The starting design is a 126-residue nanobody directed at a putative ModE-family transcriptional regulator from Desulfobacteraceae.

The target sequence, possibly a single domain of that protein, is: MGNTHEKLRIKLWIECETGDSIFGEGQMRILETIQEQGSINAAAKTLKMGYRSMWGRLRKMEKRLGKPLLERHKGGAEGGHSDLTPEALEMIDKFKRLRLEIAEASETIFRQIYH

The starting nanobody is: QVQLVESGGGLVQAGGSLRLSCAASGRTYRILYMGWFRQAPGKEREIVGAISWSFGDTYYADSVRGRVTISRDYAQNTVYLQMNSLKPEDTAVYYCAAKDVRRRGGSLGPSDFDYWGQGTQVTVSS

Structure prediction before any mutation:
Amino acid sequence: MGNTHEKLRIKLWIECETGDSIFGEGQMRILETIQEQGSINAAAKTLKMGYRSMWGRLRKMEKRLGKPLLERHKGGAEGGHSDLTPEALEMIDKFKRLRLEIAEASETIFRQIYH
Amino acid sequence: QVQLVESGGGLVQAGGSLRLSCAASGRTYRILYMGWFRQAPGKEREIVGAISWSFGDTYYADSVRGRVTISRDYAQNTVYLQMNSLKPEDTAVYYCAAKDVRRRGGSLGPSDFDYWGQGTQVTVSS
């Protein structure tokens, strides 16, 4: 049964002590899409999410993390764009590293237990 | 900060199949996209396809759609390019590339990727 036709899947998120989610794969996808697209509106379109809903999720993330996640940059006459803050990029780096190390370790543990 | 090494190139008959591998090392957790590019003699480097590192979403160039599959082994830091129904026009040097999460923009051209492998030759004989 173990590793013949089966593959371990893991979903990760970080919670505070009250059980509220702070950061996870969904939040990372939102932030990475904003960085890729350069604006909240473009990211919302890419993720098929309403602009106000996207903004609400971003504010919720910032409140729970206690850190700013976006820097708004004024453009010329037409507008600006949004970049991830250094704090947001660091958080993504740490979370992606956590995911990788857990994936590597869990593969070994899975084989040992379900071999 | 990220090193990429391709393997699996070689000579194959038209209609045949070939699987390329790209092993990544270093700060691989910073990878946003892994991509495969190719460059025939005298031509510009062109995308074959790309895969979102964190989520596995794929993109394929129209010239190869339906004939190639990109997959990844996240735990082993490896991306694969499976090529089927190969044509002489597929003869090229194939490059693995990676786009850093800190790079802005959604474009997937050669100038949008930060790390490159040395390339592996694929030759399709008629």

All structures and binding outcomes here are computed predictions, and none comes from an experiment. Residues are numbered sequentially along each chain, without an antibody numbering scheme.

The nanobody sits mainly against two helical stretches of the target. On the first, its F55 and D57 meet target R29, L32 and V101 lie against target E32, and Y33, G105 and G106 engage target E36. On the second, its Y29 rests on target K96 and R97, R30 pairs with target D93, and framework residue Y74 covers target L100 and A103. Binder R104 reaches a nearby strand at target H81 and D83. Each candidate is made from, and compared with, the best design so far, called the reference.

Could you say whether G105F, in CDR3, is a favourable change for binding?

No, it is predicted to be unfavourable. The glycine's backbone hydrogen-bonds to that of target E36, whereas the phenylalanine variant has no reliable placement. Such a close approach may leave little room for a ring.

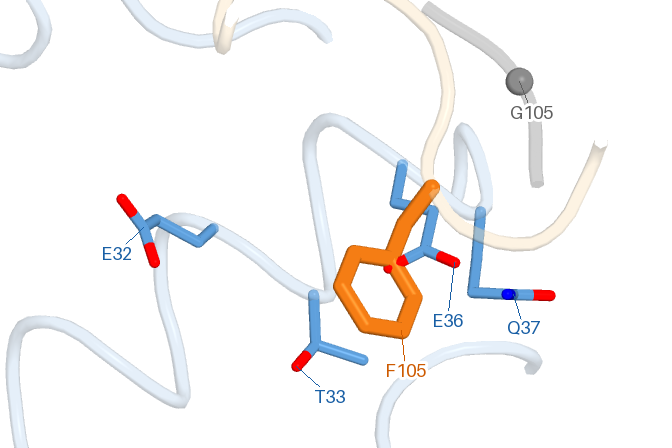
G105F near target E32, T33, E36 and Q37, with the old side chain gray, the new one orange and target residues blue. Each close-up shows one of several predicted models, with close polar atoms joined by dashes; some don't hold up in repeat predictions, and the text doesn't count them.

Does the S54I variant, altered in CDR2, gain or lose affinity?

It loses predicted affinity. S54 makes a backbone hydrogen bond with target R99, and with isoleucine it becomes unclear how the nanobody docks. A small polar residue plausibly suits these charged surroundings better than a branched hydrocarbon.

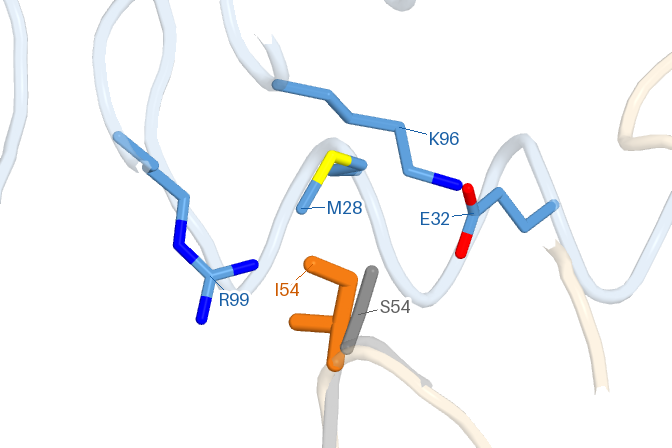
S54I overlaid on the earlier pose, beside target M28, E32, K96 and R99.

Suppose V101I were introduced into CDR3. What would happen to binding?

It is expected to improve, and this candidate becomes the reference. Isoleucine keeps valine's contact with target E32 and adds a backbone hydrogen bond with target Q35. The extra carbon may help seat the loop against the helix.

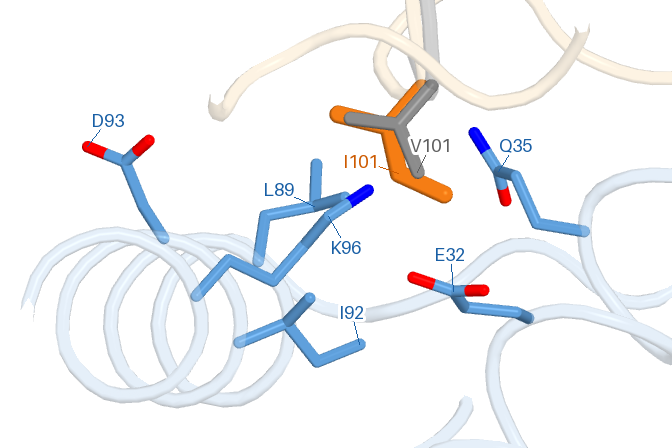
V101I with target E32, Q35, L89, I92, D93 and K96.

What happens to affinity when G105S is introduced into CDR3?

Computed affinity falls. In the reference, G105 now bonds backbone to backbone with target Q35. Serine only grazes target Q35 and E36, although binder I101 gains contact with target L89. Since both small and large replacements fare worse, the loop may depend on glycine's flexibility or its lack of a side chain.

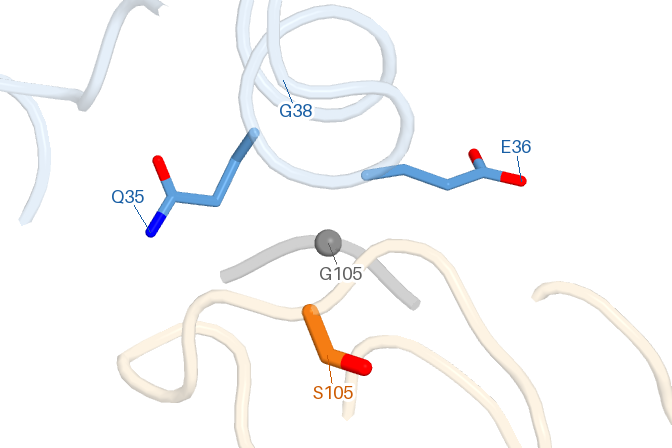
G105S beside target Q35, E36 and G38.

Is the CDR2 variant F55T a poorer binder than the reference?

Yes, it is predicted to be far poorer. The phenylalanine lies across target E25, M28 and R29, and with threonine no dependable pose emerges. Threonine is probably too short to cover the methionine and the carbon stems of its charged neighbours.

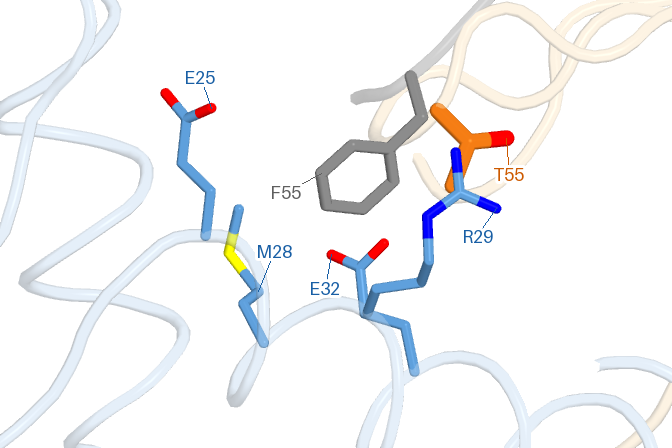
F55T overlaid on the earlier pose, with target E25, M28, R29 and E32.

Is binding gained or reduced with F55E at the same position?

It is greatly reduced in the prediction. The same ring contacts are given up, and the docking is again uncertain. Glutamate could in principle pair with target R29, but the two replacements together suggest that this patch needs a broad nonpolar surface.

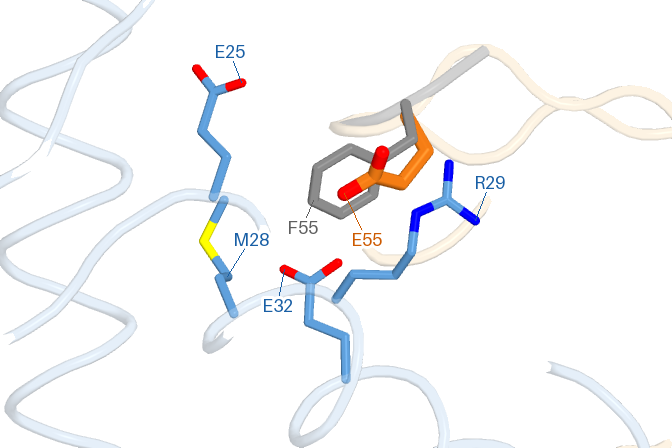
F55E superimposed on the earlier pose, with target E25, M28, R29 and E32.

Would L32D, in CDR1, be a favourable mutation?

No, it is modelled as strongly unfavourable. Leucine rests against target E32, while the aspartate variant cannot be placed with confidence. Removing that packing and bringing a negative charge near target E32 and E36 could both contribute.

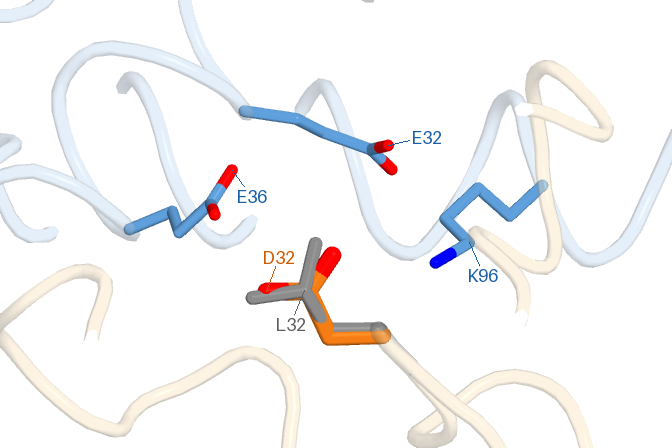
L32D overlaid on the earlier pose, near target E32, E36 and K96.

Does the nanobody gain or lose affinity with G106T in CDR3?

It is predicted to lose affinity. G106 only brushes target E36 in the reference, whereas threonine presses on E36 and Q37, and binder I101 picks up target L89. However, binder I101 and G105 lose their backbone hydrogen bonds with target Q35, and Y74 leaves target A103. The new packing apparently fails to repay those losses.

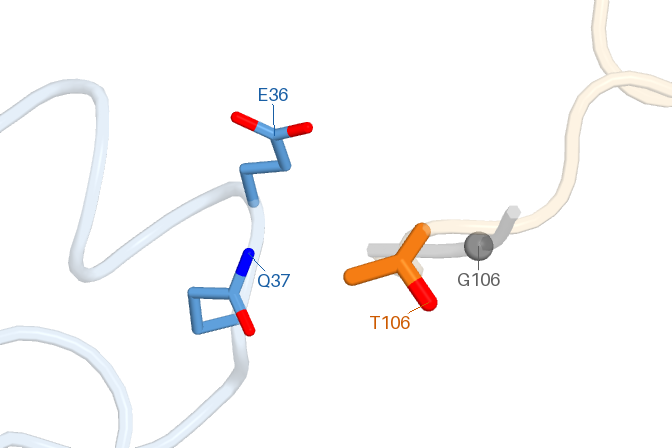
G106T beside target E36 and Q37.

If Y29W were made in CDR1, how would binding respond?

Predicted binding improves, and Y29W joins V101I in the reference. Tyrosine lies against target D93, K96 and R97, with a backbone hydrogen bond to K96. Tryptophan keeps all of these, reaches target L100 and hydrogen-bonds to D93. Its larger ring, which carries an NH donor, seems well matched to this partly greasy, partly charged surface.

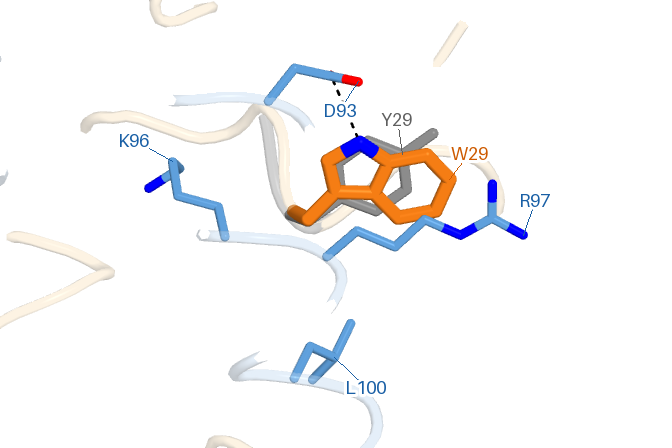
Y29W with target D93, K96, R97 and L100.

What does Y33R, also in CDR1, do to affinity?

Computed affinity holds about steady, so the reference keeps Y33. Tyrosine's packing and hydrogen bond with target E36 give way to a salt bridge. Binder K99 and G106 also gain bonds to E36, while I101 loses its packing and G105 its backbone bond with target Q35. The exchange appears roughly even.

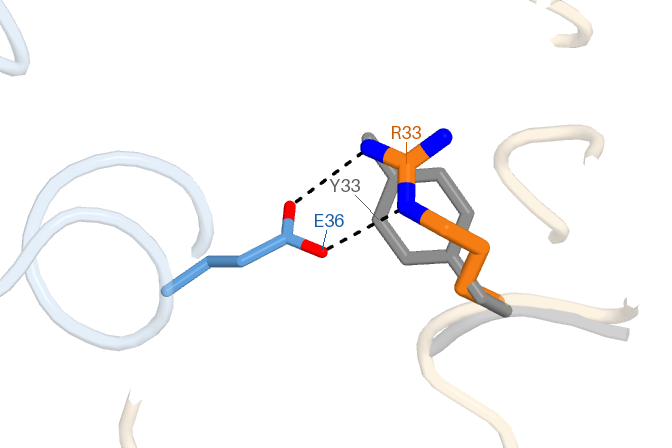
Y33R beside target E36.

Does D57E, in CDR2, make a poorer binder?

Yes, a much poorer one is predicted. Aspartate forms a salt bridge with target R29, but glutamate finds no lasting target contact, and binder I101 stops packing against target Q35. Since the charge is unchanged, the pairing probably depends on side-chain length.

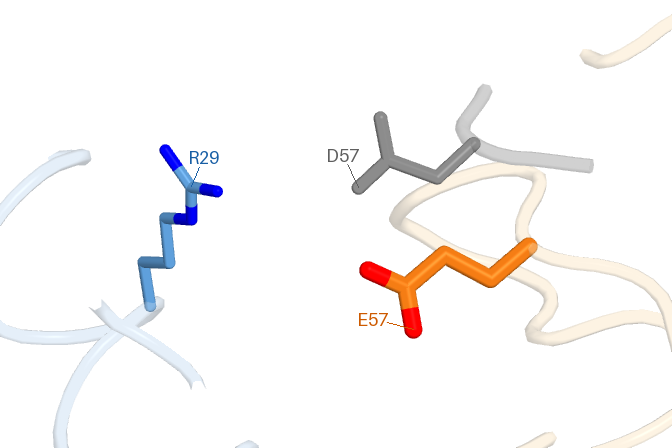
D57E beside target R29.

With R30N in CDR1, is binding gained or reduced?

Modelled binding is reduced. Arginine's salt bridge with target D93 dwindles to a glancing touch by the shorter, neutral asparagine. Binder R27 takes up a bridge to D93, yet W29 loses packing with target D93 and L100, and S54 loses a hydrogen bond to target K96. R30 may therefore also help position its neighbours.

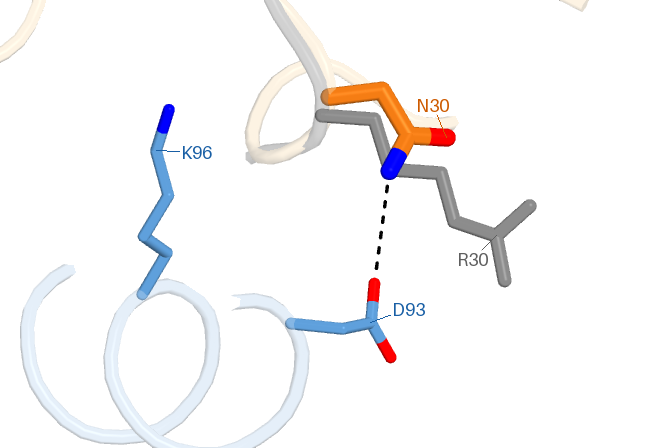
R30N near target D93 and K96.

Could you say whether W29Q, in CDR1, favours binding?

No, the prediction is strongly unfavourable. Glutamine still lies against target D93, K96 and R97 and keeps the backbone bond, but it lacks the L100 contact and the hydrogen bond to D93. The nanobody shifts, breaking the links from its R30, S54 and Y74 to target D93, K96 and A103, respectively. The ring seems to steady the wider interface.

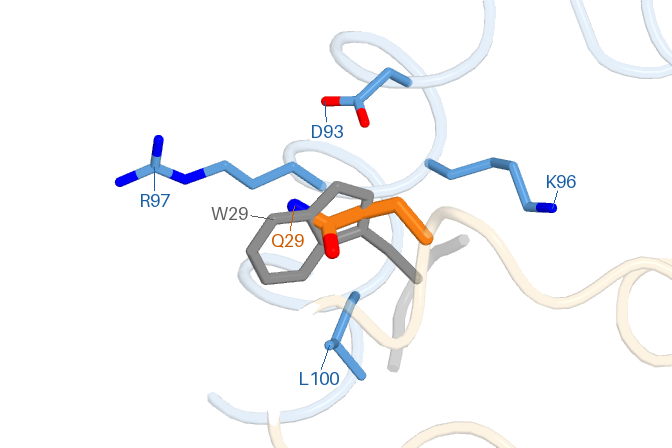
W29Q with target D93, K96, R97 and L100.

Does the CDR3 variant I101W gain or lose affinity against the reference?

It gains predicted affinity and becomes the reference. Isoleucine touches target E32 and Q35. Tryptophan gives up E32 and the backbone bond to Q35, but spans target Q35, L89, I92, D93 and K96. Binder R104 adds a hydrogen bond to the backbone of target S82, G105 switches from target Q35 to E36, and S54 loses a bond to target E32. Covering the nonpolar L89 and I92 is a likely source of the gain.

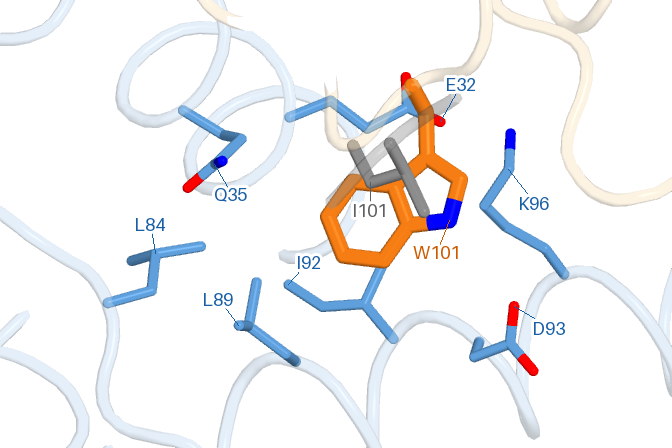
I101W with target E32, Q35, L84, L89, I92, D93 and K96.

Suppose W29N were introduced into CDR1. What would become of binding?

It is expected to weaken sharply. Tryptophan hydrogen-bonds to target D93 and covers K96, R97 and L100, while the asparagine variant yields no trustworthy pose. As with glutamine, a small amide appears unable to stand in for an aromatic ring.

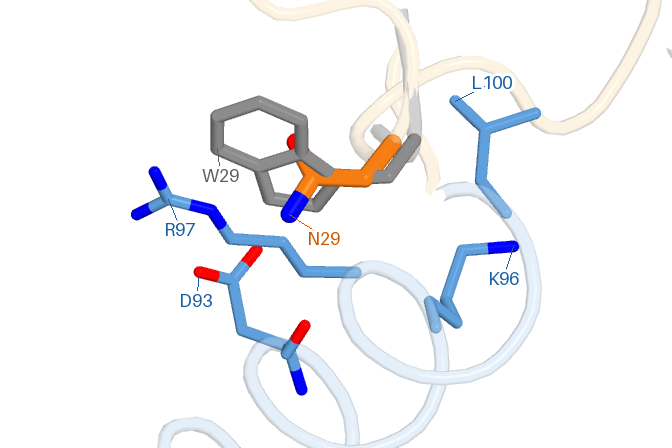
W29N overlaid on the earlier pose, with target D93, K96, R97 and L100.

Which design comes out best overall?

It is the nanobody carrying Y29W and I101W, the latter reached by way of V101I. It is predicted to bind far better than the starting design, and its interface is modelled with confidence.

Its sequence is: QVQLVESGGGLVQAGGSLRLSCAASGRTWRILYMGWFRQAPGKEREIVGAISWSFGDTYYADSVRGRVTISRDYAQNTVYLQMNSLKPEDTAVYYCAAKDWRRRGGSLGPSDFDYWGQGTQVTVSS

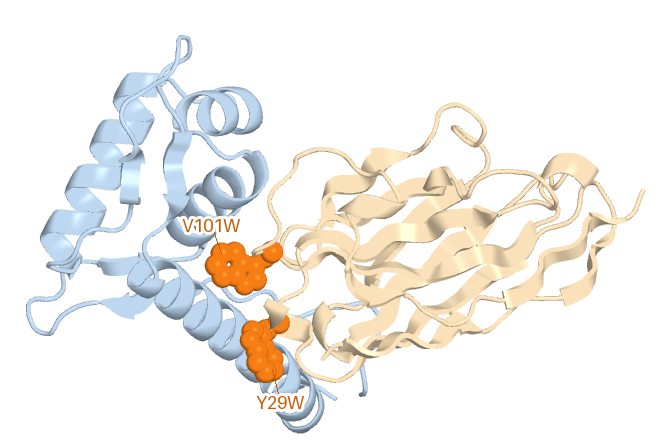
The whole final complex, with the target pale blue, the binder pale orange and the side chains that differ from the start as orange spheres.

What does this target want from a binder?

The predictions favour large aromatic side chains at three binder positions: W29 on target K96, R97 and L100, with a hydrogen bond to D93; W101 reaching from target Q35 to L89 and I92; and F55 on target M28 and R29. Around these, they favour nonpolar L32 against target E32 and two salt bridges, from binder R30 to target D93 and from binder D57 to target R29. Binder position 33 accepts either tyrosine or arginine opposite target E36.

The same predictions argue against small polar or acidic replacements for the binder's rings at 29 and 55, aspartate at 32, asparagine at 30 and even the seemingly mild glutamate at 57. Where backbone approaches the target closely, they favour staying small, with serine at binder position 54 and glycine at 105 and 106.